The binder covers a patch of the HicA-like toxin, from a bacterial HicAB toxin-antitoxin system, that runs from a set of β-strands across an acidic loop to the side of a helix. The strands display aliphatic side chains flanked by arginines, the loop carries neighbouring glutamates, and the helix offers a tyrosine and a glutamine.

The target sequence is: MGKIEKTLDSVLRGTSDANISFKDLCKLLKTLGFTERVRGDHFIYTKPQIEEILNIQPIGALAKAYQVKQVRTVILKYKLGNFHGS

The binder is a nanobody, and it starts as: QWQLVESGGGLVQAGGSLRLSCTASGFTLSDYSNGWYRQTAGNEREWVAFIFRDGFTIYADSVKGRFTISRDNAKNTVYLQMNSLKPEDTAVYYCATQDNSEESGTGLPKYWGQGTPVTVSS

The predicted pose of the binder on its target:
Amino acid sequence: MGKIEKTLDSVLRGTSDANISFKDLCKLLKTLGFTERVRGDHFIYTKPQIEEILNIQPIGALAKAYQVKQVRTVILKYKLGNFHGS
Amino acid sequence: QWQLVESGGGLVQAGGSLRLSCTASGFTLSDYSNGWYRQTAGNEREWVAFIFRDGFTIYADSVKGRFTISRDNAKNTVYLQMNSLKPEDTAVYYCATQDNSEESGTGLPKYWGQGTPVTVSS
């Protein structure tokens, strides 16, 4: 299982939200097809056909737990965790 | 209760321009991120342009360079200037507001207008 798939698994399990690497979360979102736009420490993620606009910021090297929850909710709602064959 | 009311839609020929307006009542628009979504028949809504509380703007690739979002705080109104319109811009356009500064936010707009139809004829 690759690094991205491990990050996806950790996000989906929901037991480690305070301990997700911010850099890894950003890589996951880009792998899932989101377009990244950066302004200061705000990382904005959008994707066609997805109504949510995700605006995440780091806390040190980590993502904020509530933003990991927002990302999990979007992945589940749009079934993005099913990139098959992984 | 608070409301968002869109106006300015209509029929326009390809290459033409329209300016959409969205006026808020019951709350201050500039306390939130504001934007425009559009929906074609049989499809899901898609975001078009957003302006954040600090004035930062983002645009969908399909409209970048043709559409401009702006906000007039004195009028509690957000605008979408649509230039060089194409038939594929035909949609119902919705004004939307979200609070991206709250820890409990979902990334979805919480408040939506009723929509204003735009038809671009070829």
């Amino acid at each position: 299982m690759g690094k991205i798939e491990k990050t996806l698994d950790s996000v989906l399990r929901g037991t480690s939200d305070a301990n997700i690497s911010f850099k890894d979360l950003c890589k996951l979102l880009k792998t899932l097809g989101f377009t990244e736009r950066v302004r200061g420490d705000h990382f904005i993620y959008t994707k066609p056909q997805i109504e949510e606009i995700l605006n995440i910021q780091p806390i040190g090297a980590l993502a904020k737990a509530y933003q990991v929850k927002q990302v999990r909710t979007v992945i589940l709602k749009y079934k993005l965790g099913n990139f098959h064959g992984s | 209760q608070w409301q968002l009311v869109e106006s300015g839609g209509g029929l326009v020929q390809a290459g033409g321009s329209l300016r959409l307006s969205c006026t808020a009542s019951g709350f201050t628009l500039s306390d939130y991120s504001n934007g425009w979504y559009r929906q074609t028949a049989g499809n899901e809504r898609e975001w078009v342009a957003f302006i954040f509380r600090d004035g930062f703007t983002i645009y969908a690739d399909s409209v970048k360079g043709r559409f401009t979002i702006s906000r007039d705080n004195a009028k509690n109104t957000v605008y979408l200037q649509m230039n060089s319109l194409k038939p594929e811009d035909t949609a119902v356009y919705y004004c939307a507001t979200q609070d991206n500064s709250e820890e409990s936010g979902t990334g979805l707009p919480k408040y939506w207008g009723q929509g204003t139809p735009v038809t671009v004829s070829s």

Residues are numbered sequentially along each chain, with no antibody numbering scheme. Every structure and every effect on binding here is computed rather than measured.

In the starting model, the nanobody's CDR2 lies over the strands and the end of the loop. Its Phe50 and Ile58 rest on the target's Ile53, while its Phe52 and Phe56 cover the target's Ile44. The framework takes part too: Trp47 lies across the target's Arg37, Thr46 and Ile53, and Tyr37 and Arg45 hold the target's Glu51, by a hydrogen bond to its backbone and a salt bridge respectively. CDR3 stretches from the acidic loop to the helix. This design is the running best going into the first trial.

Trial 1 combines G105Y and G107N in CDR3, and the pair is predicted to be harmless. Gly105 uses its backbone to hydrogen bond with the target's Gln70, whereas the tyrosine only grazes the helix. Gly107 makes a main-chain hydrogen bond with the target's Ile53, which the asparagine exchanges for contact with Glu52 and Leu54 and a hydrogen bond to Gln70. The backbone of the binder's Ser104 also picks up Gln70. Gains and losses seem to cancel, and neither mutation is kept.

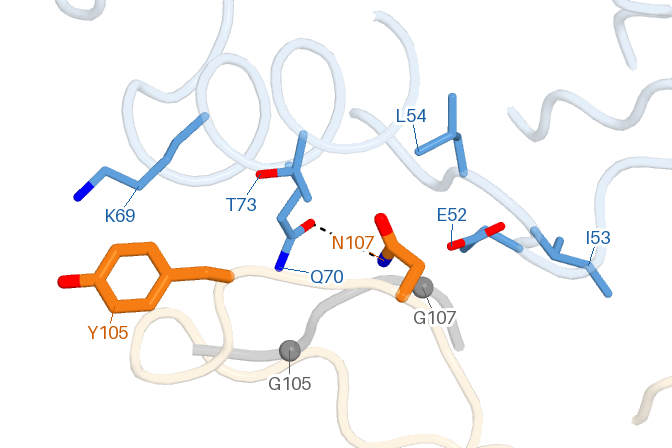
G105Y and G107N are shown near the target's Glu52, Ile53, Leu54 and Gln70, with old side chains gray, new ones orange and target residues blue. Dashes in these pictures mark polar contacts in a single prediction; a bond that most other predictions lack is treated as absent in the text.

Trial 2 makes E103F, also in CDR3, and the modelled interaction gets weaker. Glu103 lies against the target's Tyr66 on the helix. One might expect a phenylalanine to stack on that ring, but it leaves the tyrosine and only brushes the target's Asn55. The likely cost is a contact given up with little in return, and the glutamate stays.

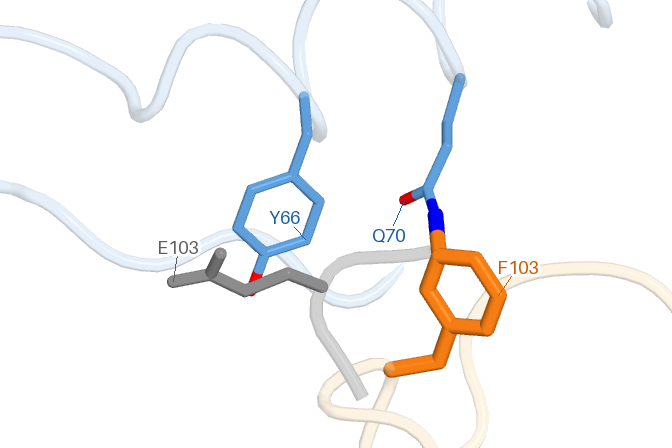
E103F is shown with the target's Tyr66 and Gln70, the old binder laid onto the new pose.

In trial 3, the CDR2 mutation I58R is predicted to be very harmful. Ile58 sits against the target's Ile53 and Arg37. The arginine variant cannot be placed on the target with confidence, so there are no new contacts to read. Plausibly, a long, positively charged side chain fits poorly where an isoleucine covers a hydrophobic spot, especially beside another arginine. The running best is unchanged.

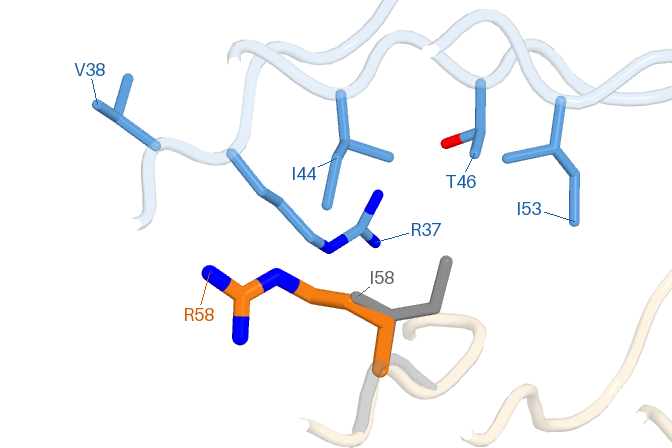
I58R is shown among the target's Arg37, Ile44, Thr46 and Ile53, with the variant laid onto the earlier design's pose.

Next door, Y59F in trial 4 leaves the modelled interaction about as strong as before. Residue 59 hydrogen bonds to the target's Arg37 through its backbone, which phenylalanine does just as tyrosine does. The hydroxyl appears dispensable, but removing it brings no advantage, and the mutation is set aside.

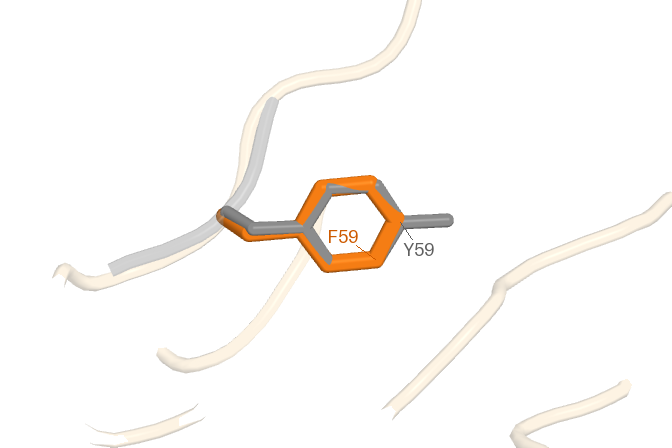
Y59F is shown with no target residue near enough to be drawn.

Trial 5 pairs F56S with I58L in CDR2, and the modelled interaction gets much weaker. Phe56 normally covers the target's Arg39 and Ile44, and Ile58 covers its Arg37 and Ile53. With both changed, the model finds no reliable arrangement of the complex. Serine removes a broad aromatic surface and leucine moves a branch point, so either could spoil the fit against the strands. This trial cannot divide the blame, and both are dropped.

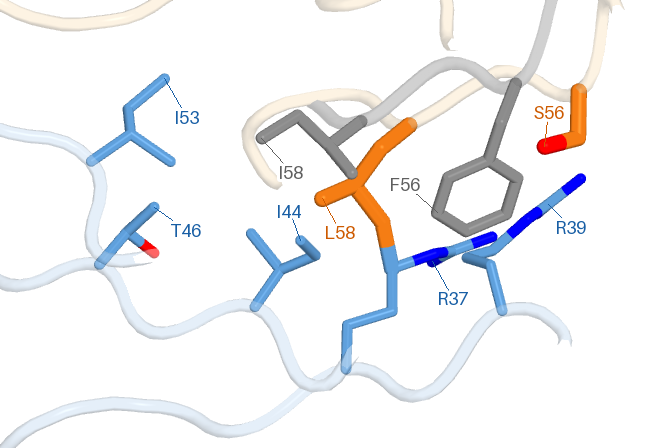
F56S and I58L are shown with the target's Arg37, Arg39, Ile44, Thr46 and Ile53.

Trial 6 introduces P109I toward the end of CDR3, which is predicted to be very helpful. The proline has no consistent contact with the target. Isoleucine settles against the target's Glu51 and Glu52, and its backbone hydrogen bonds to Glu52. Proline lacks an amide hydrogen and restricts the main chain, so replacing it probably lets this stretch fit along the acidic loop.

The whole binder shifts as well. Its Gln98 now meets the target's Glu52 and hydrogen bonds to the backbone of Ile53, and the main chain of its Asn100 bonds to the target's Gln70. In exchange, the binder's Ile58 comes away from Arg37 and Ile53, and its Tyr59 loses the bond to Arg37. The P109I variant becomes the running best.

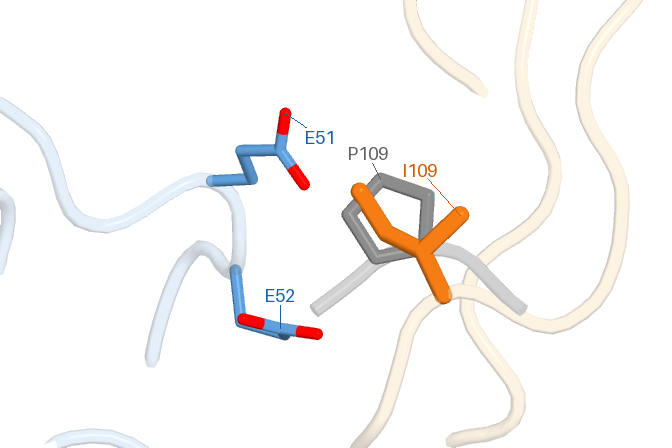
P109I is shown beside the target's Glu51 and Glu52, with the old binder laid onto the new pose.

With Q98W and E102F together in CDR3, trial 7 makes the modelled interaction much weaker. Gln98 is engaged with the target's Glu52 and the backbone of Ile53, while Glu102 leans on the target's Tyr66. The variant's placement is too uncertain to interpret. Bulky aromatics may be hard to accommodate at these polar positions, though their separate effects are unknown. Neither is carried forward.

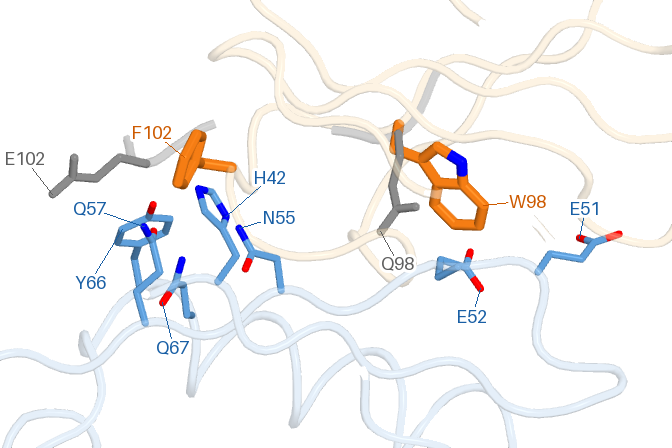
Q98W and E102F are shown near the target's Glu51, Glu52, Asn55 and Tyr66, with the variant laid onto the earlier design's pose.

Trial 8, G107L in CDR3, is predicted to be harmless. In the current pose Gly107 only skims the target's Glu52, Gln70 and Val74, and the leucine finds no lasting partner. Contacts elsewhere are reshuffled: the binder's Asp54 gains a salt bridge to the target's Arg39, and its Ile58 and Tyr59 return to Arg37. Meanwhile, the binder's Ile58, Gln98 and Leu108 let go of the target's Ile44, Glu52 and Thr73, respectively. The exchange looks even, and the glycine is retained.

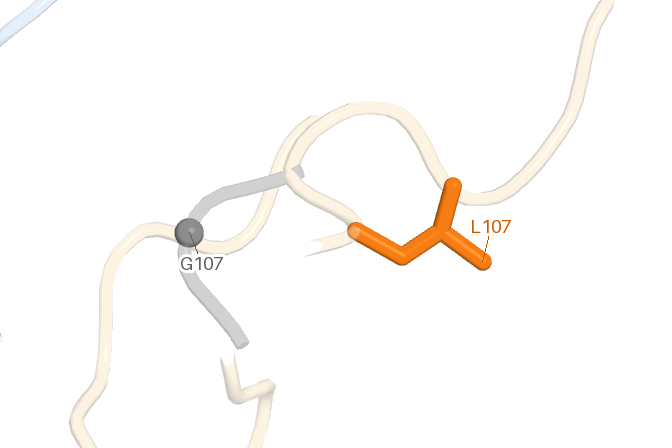
G107L is shown with the old binder laid onto the new pose and no target residue close enough to draw.

In trial 9, Q98Y is predicted to be harmful. The local contacts do not explain this, since tyrosine keeps the contact with the target's Glu52 and the hydrogen bond to the backbone of Ile53, and also lies against Ile53. Further away, CDR2 makes a mixed trade, the binder's Ser101 loses its backbone bond to the target's Gln70, and its Leu108 leaves Thr73. The larger ring may disturb how CDR3 sits against the helix. Gln98 stays.

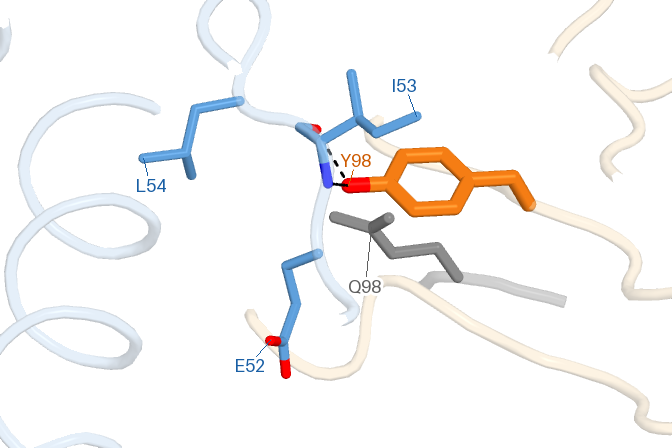
Q98Y is shown with the target's Glu52, Ile53 and Leu54.

Trial 10 puts Q98L at the same position, and the modelled interaction gets weaker. Leucine touches the target's Ile53, but its side chain cannot hydrogen bond, and the contact with Glu52 goes. The binder's Ile109 also loses its backbone bond to Glu52. Taken with the tyrosine result, this suggests that the site prefers a side chain both slim and polar, since neither a hydrogen bond nor modest size is enough alone. The running best keeps its glutamine.

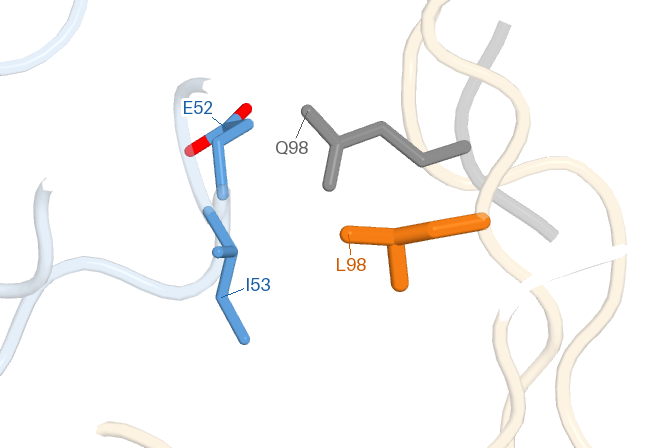
Q98L is shown beside the target's Glu52 and Ile53.

T106S, the CDR3 mutation of trial 11, is predicted to be harmless. Threonine and serine both make only glancing contact with the target's Gln70 and Thr73, so the methyl group that distinguishes them probably does little at the interface. The mutation is not kept.

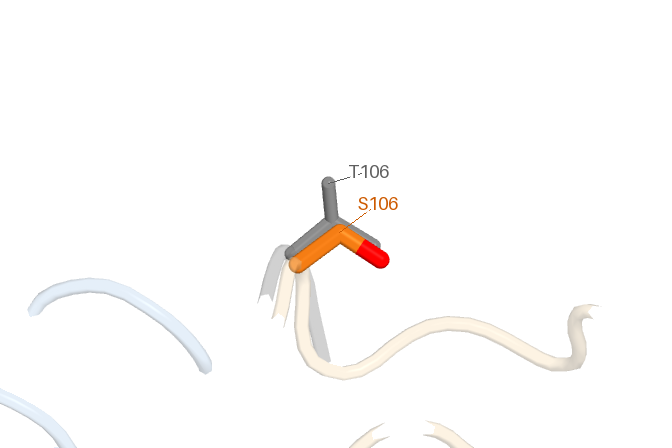
T106S is shown alone, with no target residue within drawing range.

Trial 12 combines N100D and K110S in CDR3, and the modelled interaction hardly changes. Residue 100 bonds to the target's Gln70 through its backbone whether it is asparagine or aspartate, and residue 110 has no persistent target contact in either form. The pair makes CDR3 more negative without altering what these positions touch. The running best stays as it is.

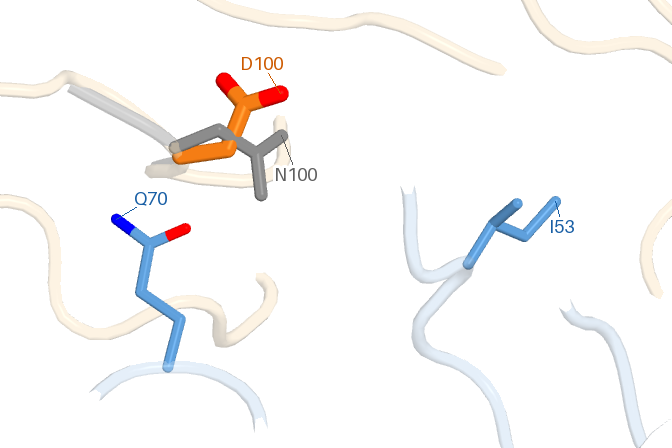
N100D is shown with the target's Ile53 and Gln70.

Trial 13 makes F52D in CDR2, and the modelled interaction gets stronger. Phe52 rests on the target's Ile44 and Ile53. Aspartate gives up that hydrophobic contact and hydrogen bonds to the target's Asn55, while the binder's Ile58 regains Arg37. Position 52 seems to lie where the hydrophobic patch meets a polar rim, so a short hydrogen bond acceptor can serve better than a ring while neighbouring residues cover the isoleucines. F52D joins P109I in the running best.

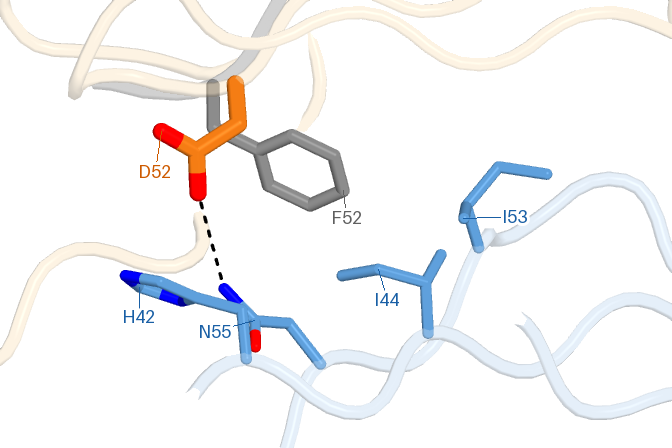
F52D is shown among the target's His42, Ile44, Ile53 and Asn55.

In trial 14, Y59H in CDR2 and N100D in CDR3 are together predicted to be helpful. Neither position changes its own contacts: residue 59 still just brushes the target's Arg37, and residue 100 keeps its backbone bond to Gln70. The gains appear elsewhere. The binder's Phe50 reaches the target's Ile44, its Asp52 hydrogen bonds to the target's His42, and its Asp54 settles against that same histidine.

This looks like an indirect adjustment of CDR2. N100D was part of a neutral pair in trial 12, but with another partner and before F52D, so the credit cannot be assigned to either mutation. Both enter the running best.

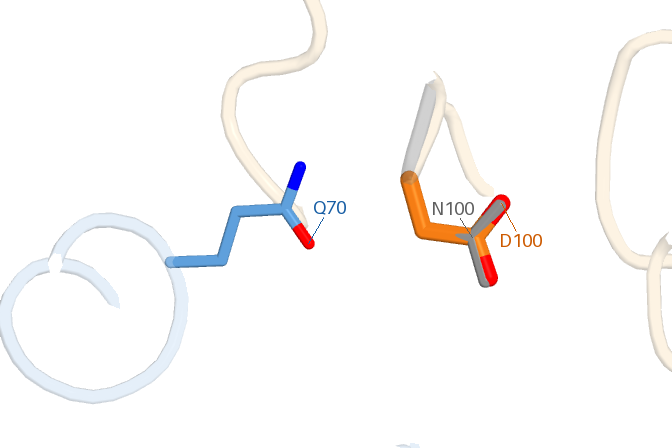
N100D is shown next to the target's Gln70.

Trial 15 shortens a CDR3 side chain with E103D, which is predicted to be harmless. Although Glu103 lies against the target's Tyr66 in the starting model, it has no stable contact in the running best, and neither does aspartate. With the charge preserved and no partner to lose, little difference is to be expected. Glu103 remains.

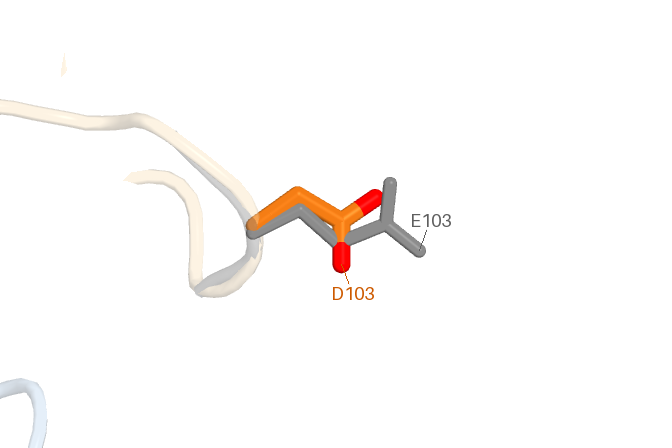
E103D is shown without target residues, none being close enough to draw.

Trial 16 brings S101N and E102I into CDR3, and the modelled interaction gets much weaker. The contacts offer no explanation: residue 101 keeps its backbone bond to the target's Gln70, and residue 102 still lies against Tyr66. Losing the charge or adding a β-branched residue might unsettle the loop, but that is conjecture, and the mutations are not tested separately. Both are discarded.

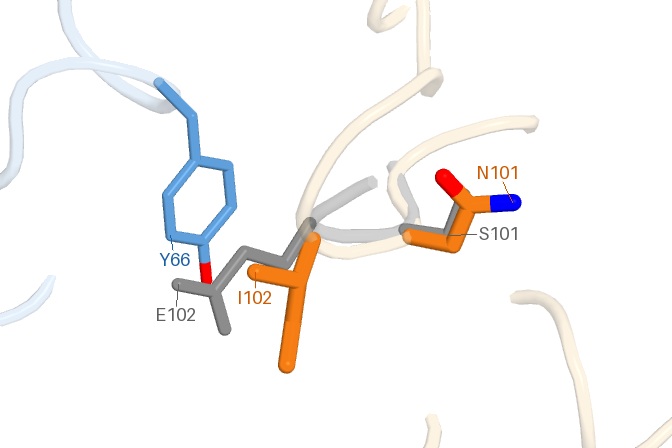
S101N and E102I are shown with the target's Tyr66.

The best design overall is the one from trial 14, carrying F52D, Y59H, N100D and P109I. Its modelled interaction is much stronger than that of the start, and its interface is predicted with confidence.

Its sequence is: QWQLVESGGGLVQAGGSLRLSCTASGFTLSDYSNGWYRQTAGNEREWVAFIDRDGFTIHADSVKGRFTISRDNAKNTVYLQMNSLKPEDTAVYYCATQDDSEESGTGLIKYWGQGTPVTVSS

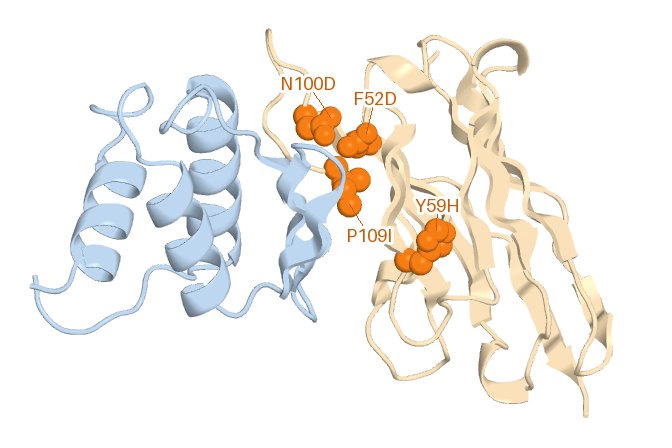
The whole final complex is shown with the target pale blue, the binder pale orange and the side chains that differ from the start as orange spheres.

Over the strands and the adjoining Ile53, the predictions favor a hydrophobic centre with a polar rim. The binder's Trp47, Phe50 and Ile58 between them cover the target's Ile44, Ile53 and Arg37, and its Phe56 lies over Arg39 and His42. At the rim, a short acidic side chain at binder position 52 is preferred to phenylalanine and bonds to the target's His42 and Asn55. The binder's Asp54 also engages His42, and its Asp61 pairs with Arg37.

At the acidic loop, they favor backbone hydrogen bonds supported by close packing. That means isoleucine in place of proline at binder position 109, glutamine at 98, and the framework's Tyr37, Arg45 and Trp112 around the target's Glu51. Along the helix, the shape of CDR3 probably matters most, since the main chain at binder positions 100, 101 and 105 holds the target's Gln70 while Glu102 rests on Tyr66.

Binder positions 105 to 107 and 110 tolerate the substitutions tried, with no predicted gain. The predictions argue against arginine at 58, against aromatic residues or leucine at 98 and, in the starting pose, against phenylalanine at 103. They also disfavor F56S combined with I58L, and both pairs that put a hydrophobic residue at 102, so the safer course is to leave Phe56, Ile58, Ser101 and Glu102 as they are.